Client: A glycine, with no side chain to cover it, lies amid the leucines and isoleucines of a helix at my target site. What suits such a surface?

The target is a Roadblock/LAMTOR2 domain-containing protein: MTAPSTFGLSSEARNLHWLLTNLVEEVPGILSVAVVSSDGLLLLSSDPGRNEEARRTPADRPTGPRGSAADLATIVSGIGSLTIGAARLLEFGGVKHTMIAMDEGSLFVMSISDGSLLGVHGSADCDMSVVAYHMALFVGRAGHVLTPELRSELRKSLESESTGSAR

My starting design is a three-helix, 68-residue minibinder: SEEERAIKIIERVFERFKKAKSGAEYVKITNETLEEMKKEFGKNAGKYFSILLQILINFLIQKSKENQ

Backbone model:
Amino acid sequence: MTAPSTFGLSSEARNLHWLLTNLVEEVPGILSVAVVSSDGLLLLSSDPGRNEEARRTPADRPTGPRGSAADLATIVSGIGSLTIGAARLLEFGGVKHTMIAMDEGSLFVMSISDGSLLGVHGSADCDMSVVAYHMALFVGRAGHVLTPELRSELRKSLESESTGSAR
Amino acid sequence: SEEERAIKIIERVFERFKKAKSGAEYVKITNETLEEMKKEFGKNAGKYFSILLQILINFLIQKSKENQ
Repeated sequence: MTAPSTFGLSSEARNLHWLLTNLVEEVPGILSVAVVSSDGLLLLSSDPGRNEEARRTPADRPTGPRGSAADLATIVSGIGSLTIGAARLLEFGGVKHTMIAMDEGSLFVMSISDGSLLGVHGSADCDMSVVAYHMALFVGRAGHVLTPELRSELRKSLESESTGSAR
Repeated sequence: SEEERAIKIIERVFERFKKAKSGAEYVKITNETLEEMKKEFGKNAGKYFSILLQILINFLIQKSKENQ
């Protein structure tokens, strides 16, 4: 099902939204996902902004990194920048992925070739190898299309949704 | 000492992270810190950044739990 928030987007942007939605819906244990730019700005999310806030309340779904894509994007940006910084000082190249297993859930961060990051909040019982495999498929596809122009389009789309502006 | 200077930088960066409200702020603070540590410590920058990394990753994990 195509999300209403993708109306008026380029076909590349719609494809990325579809791929992100598929990641959440088809991979067991993924609770929410977000894509952030290298500058820490949200580009894509599985959040209610794609499904109108009025249809869901925060009480019906987990929030924060466990529920809100905006909060997940903020945490992912922090983790990503710190780990990338460490990799630069070690001179080993780019960070491919980061996994943090916690008692009540997991966080996954994977680099996209344009410098963007894919962040995933997974359940405590998710299969980490399965999650990472599907994340790798997403980042491979996203890396082909994430240009400055597409990032700008995605940012503008999110701003329109948050201000209530049409289309 | 070099170690005392590193501790002061780490403490200041931690305070900046605690005040930050967005991913863009985290990225900006991190990038500025990398440049500062390279300038101040040269080849030792990795050592001090590793300490900071532990502190800040733990902070971010705790912050992720605030909305439970």

Consultant: That glycine is the target's G78, and the binder's Y26 and L60 lie against it. Every structure and outcome here is computed rather than measured, with binding changes reflecting how a prediction model rates each variant's interface.

Client: The first trial is S64F. The binder's serine, on helix 3, touches the target's I75.

Consultant: It is predicted to bind far more tightly and becomes the running best. F64 keeps I75 and adds target D71, L72, L107 and H121, while binder L60 also reaches I75. The ring probably fills a hollow that serine leaves empty.

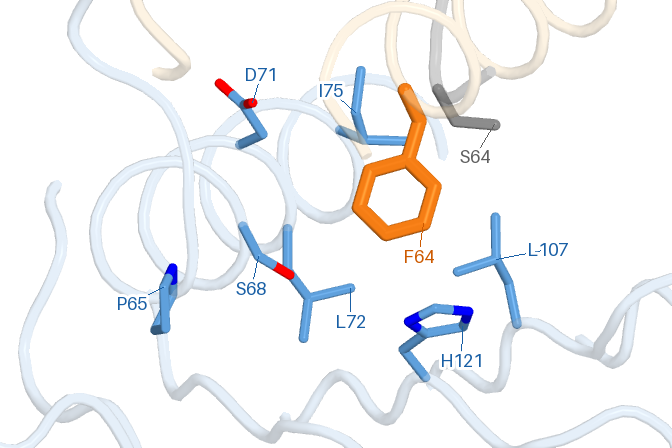
S64F beside target D71, L72, I75, L107 and H121, with the old side chain gray, the new one orange and target residues blue. Dashes in these pictures mark polar contacts in a single prediction; the text follows the consensus of the predictions, so the two can differ.

Client: On top of that, what about K21E, at a loop lysine with no steady target contact?

Consultant: It scores above the running best and is carried forward. E21 only grazes target T74, and binder I57 loses target L82, so the contacts don't explain the gain.

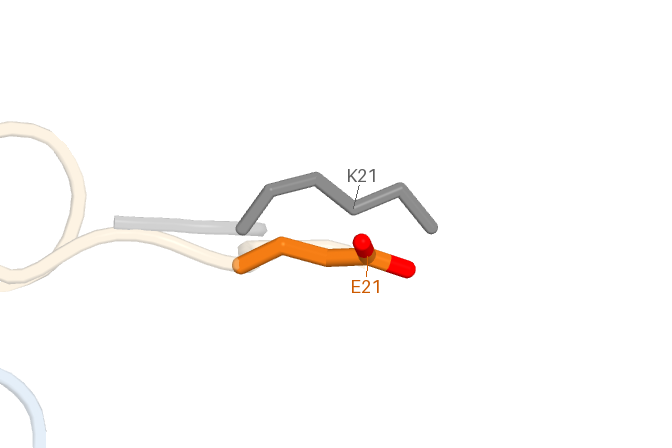
K21E, with no target residue near enough to draw.

Client: And L60I? This helix 3 leucine covers target I75, G78 and I79.

Consultant: Predicted binding is much weaker. I60 keeps I75 and G78 but loses I79, suggesting that a side chain branching next to the backbone fits this spot poorly.

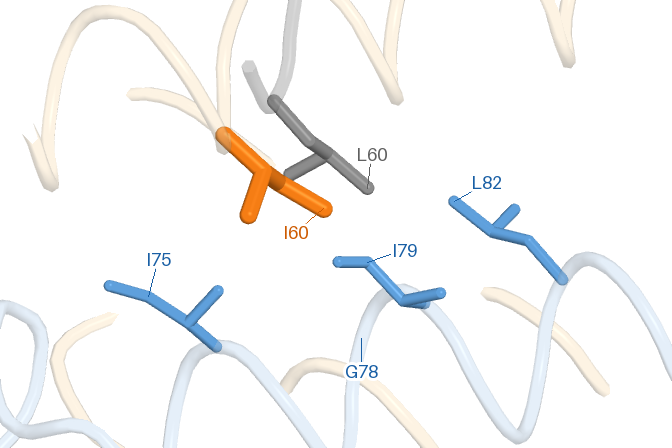
L60I with target I75, G78, I79 and L82.

Client: A24Y changes a helix 2 alanine whose backbone hydrogen-bonds to that of target G40.

Consultant: The mutation is predicted to be harmless, but brings no gain and isn't kept. Y24 retains the bond and adds contact with target D39 and L41, which apparently contributes little.

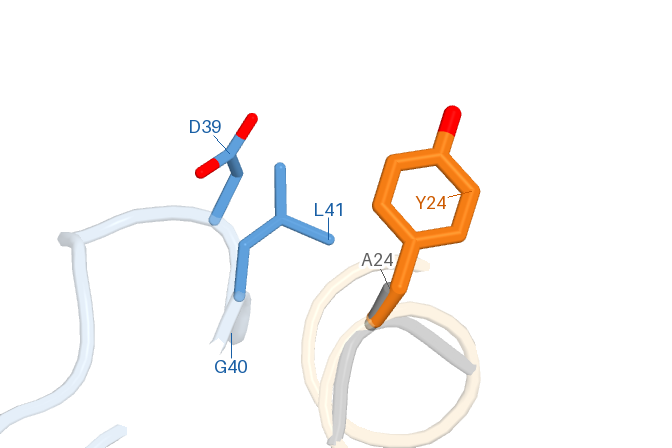
A24Y with target D39, G40 and L41.

Client: What about I57L, where the helix 3 isoleucine rests on target I79?

Consultant: It scores far below the running best. L57 touches both I79 and L82 on the target, so lost contacts don't explain it. Leucine's shape may sit less comfortably here.

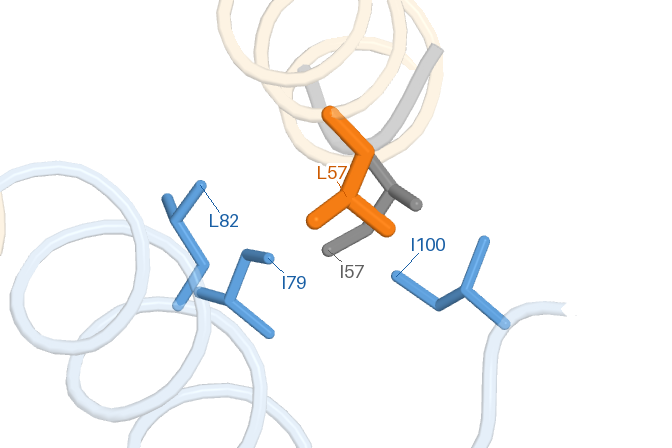
I57L with target I79, L82 and I100.

Client: G23P replaces a helix 2 glycine that brushes target D39, G40, T74 and S77.

Consultant: That is predicted to be very harmful. The binder can no longer be placed with confidence, so its contacts are unknown. Proline's ring may crowd this close approach or constrain the backbone.

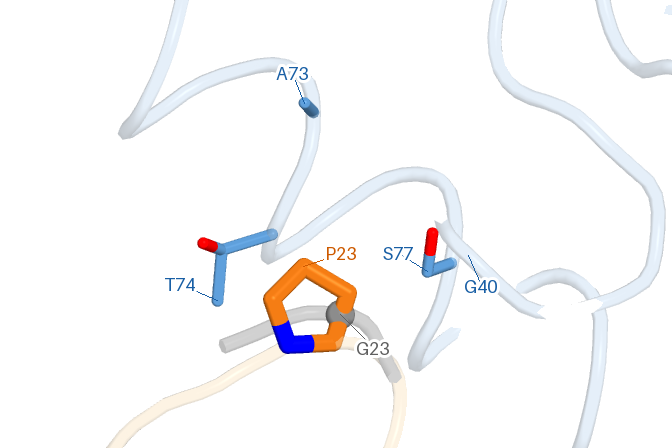
G23P with target G40, A73, T74 and S77.

Client: How does F64L fare? In the running best, the ring meets target L72, I75, L107 and H121.

Consultant: It is predicted to bind far more weakly. L64 holds only I75, and a new hydrogen bond from binder N67 to target D71 doesn't compensate. Leucine seems too short to fill the hollow.

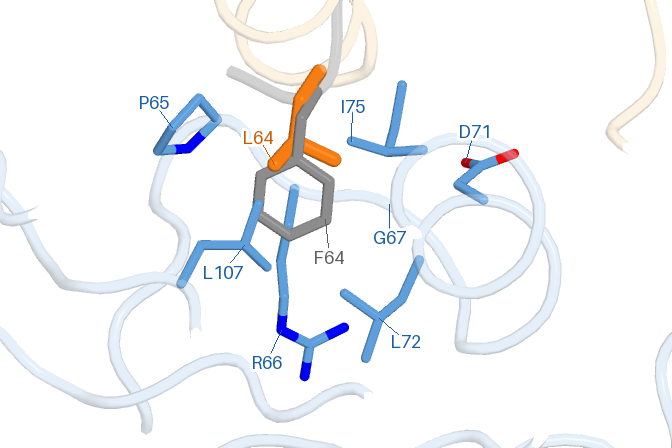
F64L with target D71, L72, I75 and L107.

Client: Next is Y26E, on helix 2, where tyrosine lies over target T74 and G78.

Consultant: This variant scores far below the running best. E26 keeps both contacts and hydrogen-bonds to the G78 backbone, but binder L60 loses target I79. A flat ring probably covers glycine better than a charged group that is costly to bury.

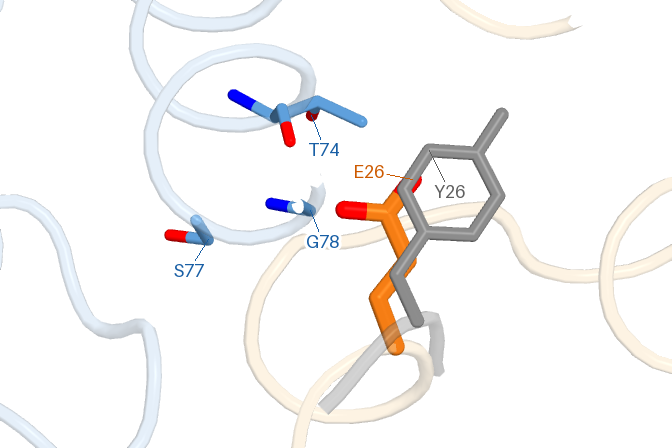
Y26E with target T74, S77 and G78.

Client: And F64M, again replacing the ring against target L72, I75, L107 and H121?

Consultant: Much weaker binding is predicted, so F64 stays. M64 reaches all but L72, and binder Q68 gains a hydrogen bond to H121. Reach alone seems insufficient, and the hollow probably favors a broad, rigid ring.

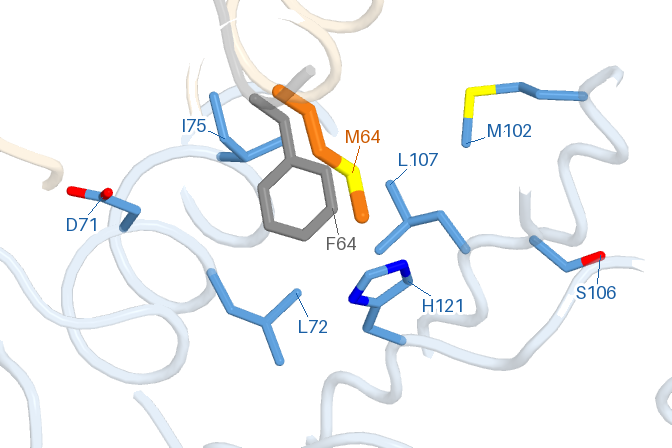
F64M with target L72, I75, L107 and H121.

Client: L34V shortens a helix 2 leucine that touches target G85 and L89.

Consultant: It is predicted to be helpful, and joins S64F+K21E in the running best. V34 touches the same two residues, leaving the reason unclear. A smaller side chain may let the helices settle together more easily.

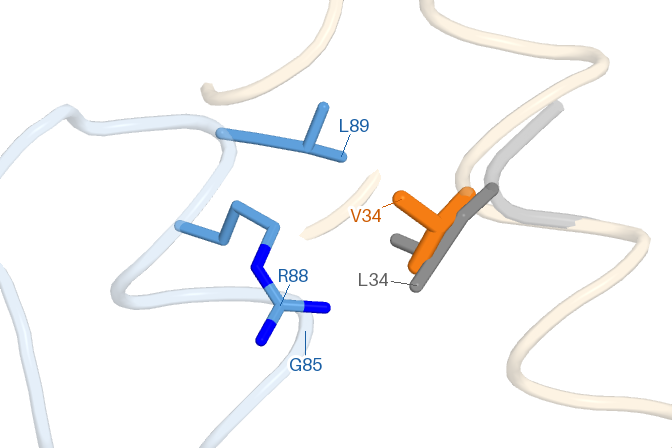
L34V with target G85, R88 and L89.

Client: What of N67E? That helix 3 asparagine just skims target D71.

Consultant: It scores about level with the running best, and N67 stays. E67 lies against D71, bringing two negative charges close, so repulsion may cancel any benefit from the added contact.

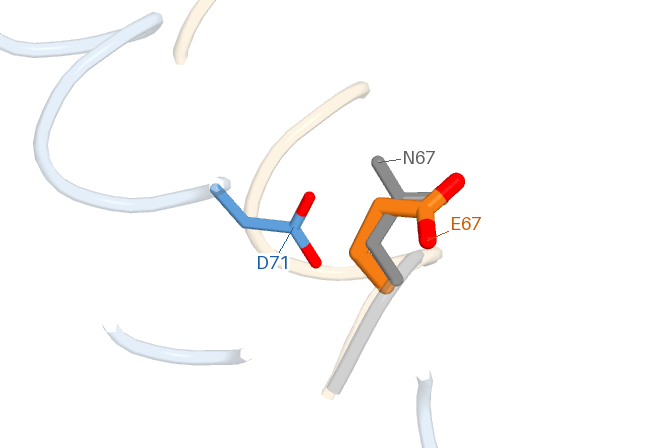
N67E with target D71.

Client: I61V trims a helix 3 residue resting on I100 and M102 in a target strand.

Consultant: The trim is predicted to be harmless, though it isn't adopted. V61 reaches both residues, so isoleucine's extra carbon appears dispensable.

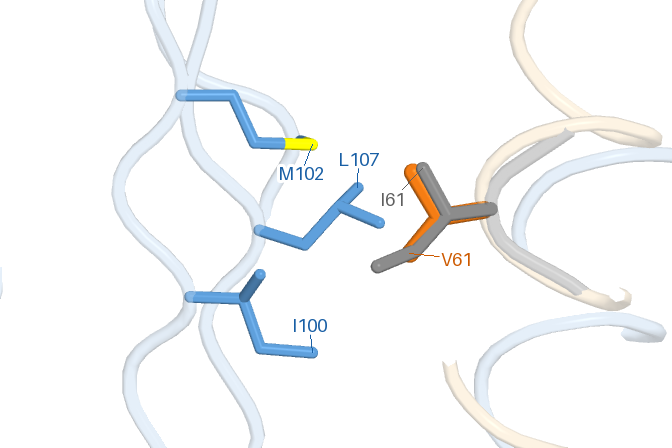
I61V with target I100, M102 and L107.

Client: F49V removes a helix 3 ring spanning target L82, G85, A86 and L89.

Consultant: Predicted binding hardly changes, and F49 stays. V49 touches target A86, L89 and L90. Among other shifts, binder M37 replaces binder A45 against L89, so neighbors may make up for the ring.

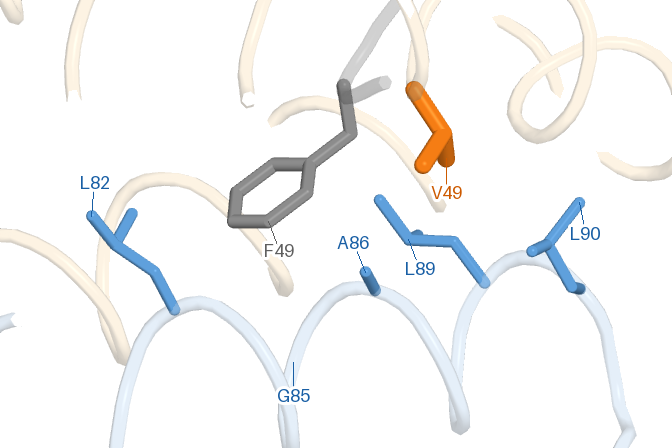
F49V with target L82, G85, A86, L89 and L90.

Client: And I10F, on helix 1, where isoleucine makes no consistent target contact?

Consultant: It scores about the same as the running best and is left out. F10 has no lasting contact either, which probably explains the indifference.

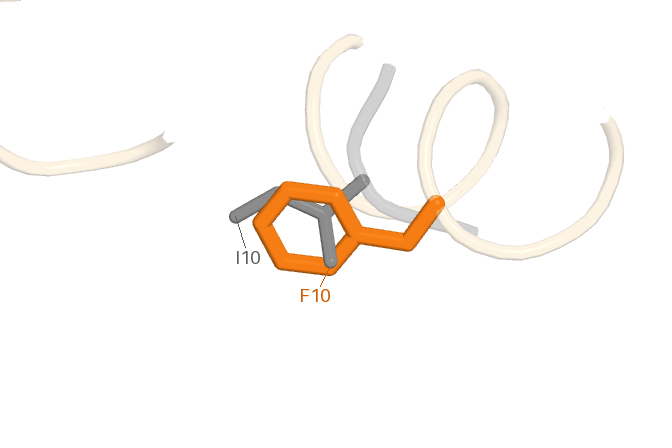
I10F, with no target residue within drawing range.

Client: T30Y changes a helix 2 threonine that hydrogen-bonds to target S81 and nestles against S81 and L82.

Consultant: It is predicted to be severely harmful. No reliable bound arrangement emerges. Tyrosine is probably too large for the gap and may forfeit the hydrogen bond, but this trial can't separate those effects.

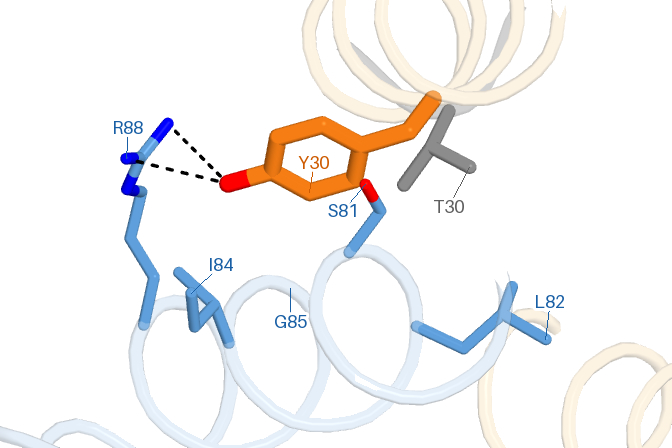
T30Y with target S81, L82, I84, G85 and R88.

Client: What about A24G, at the alanine bonded through its backbone to target G40?

Consultant: It scores on a par with the running best, which keeps alanine. G24 makes the same bond, so the methyl group seems unnecessary.

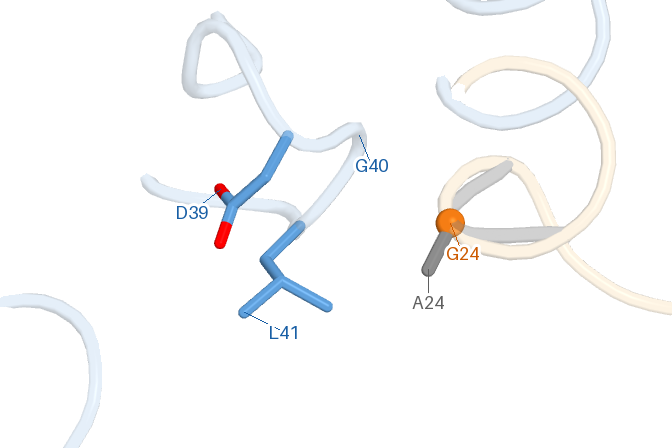
A24G with target D39, G40 and L41.

Client: And A24R, putting a positive charge at that same contact with target G40?

Consultant: Predicted binding is essentially unchanged, and arginine isn't kept. R24 preserves the bond and touches target L41, with no salt bridge to nearby D39, so its charge probably adds little.

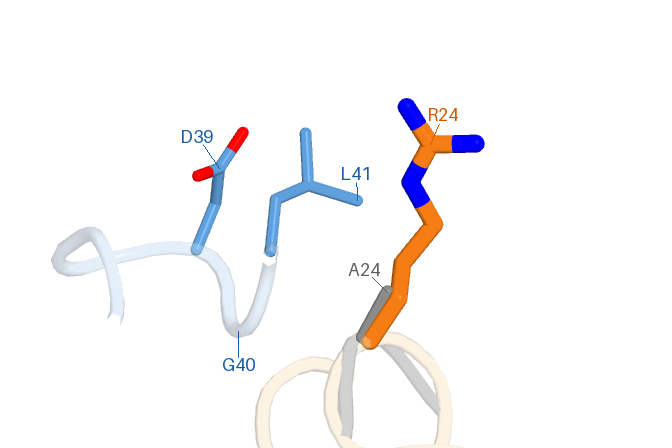
A24R with target D39, G40 and L41.

Client: F49A leaves only a methyl where the ring meets target L82, G85, A86 and L89.

Consultant: Even that is predicted to be harmless, though F49 remains. A49 touches target A86, L89 and L90. Binder M37 again replaces A45 against L89, binder L53 reaches A86, and binder G46 forms a backbone hydrogen bond with L89. As with valine, repacking seems to compensate.

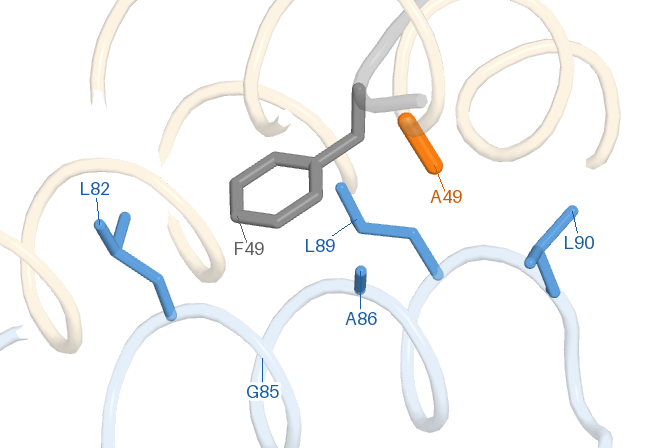
F49A with target L82, G85, A86, L89 and L90.

Client: How about A24K, replacing the alanine whose backbone pairs with target G40?

Consultant: It scores level with the running best and isn't carried forward. K24 keeps the bond and leans on target L41. Every variant here retains that bond, which suggests the backbone matters more than the side chain.

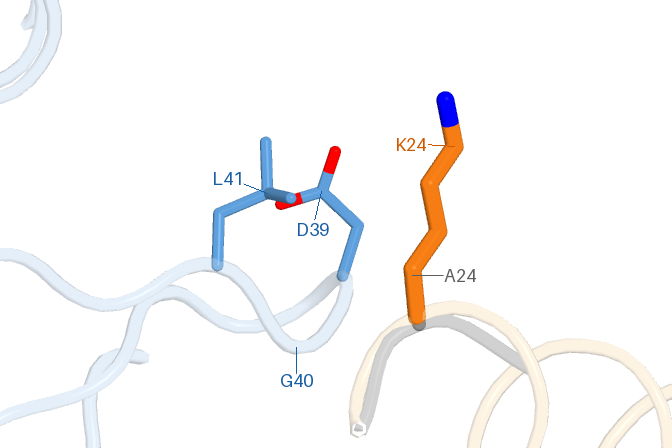
A24K with target D39, G40 and L41.

Client: Which design is best overall?

Consultant: S64F+K21E+L34V, which is predicted to bind far more tightly than the start, with a confidently modelled interface.

Its sequence is: SEEERAIKIIERVFERFKKAESGAEYVKITNETVEEMKKEFGKNAGKYFSILLQILINFLIQKFKENQ

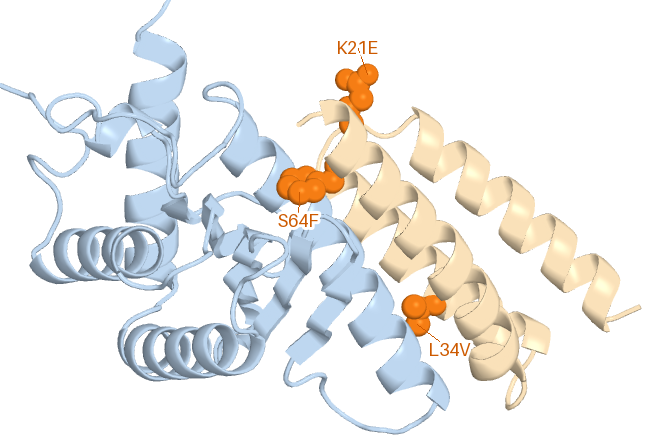
The whole final complex, with the target pale blue, the binder pale orange and the side chains changed by S64F+K21E+L34V as orange spheres.

Client: So what does this target want from a binder?

Consultant: The predictions favor a closely fitted, mostly hydrophobic face on binder helices 2 and 3. At 64 they prefer phenylalanine, reaching target L72, I75, L107 and H121, over serine, leucine or methionine. Around target G78 and I79 they favor the binder's aromatic Y26, with isoleucine at 57 and leucine at 60. They also favor small residues at close approaches: binder G23, T30 with its hydrogen bond to target S81, and valine over leucine at 34. Glutamate beats lysine at 21, for unclear reasons.

There is more freedom at binder position 24, which bonds through its backbone, and at 49 and 61, which accept smaller hydrophobic side chains. The predictions argue against proline at 23, glutamate at 26, a bulky ring at 30, and treating leucine and isoleucine as interchangeable in the center of the interface.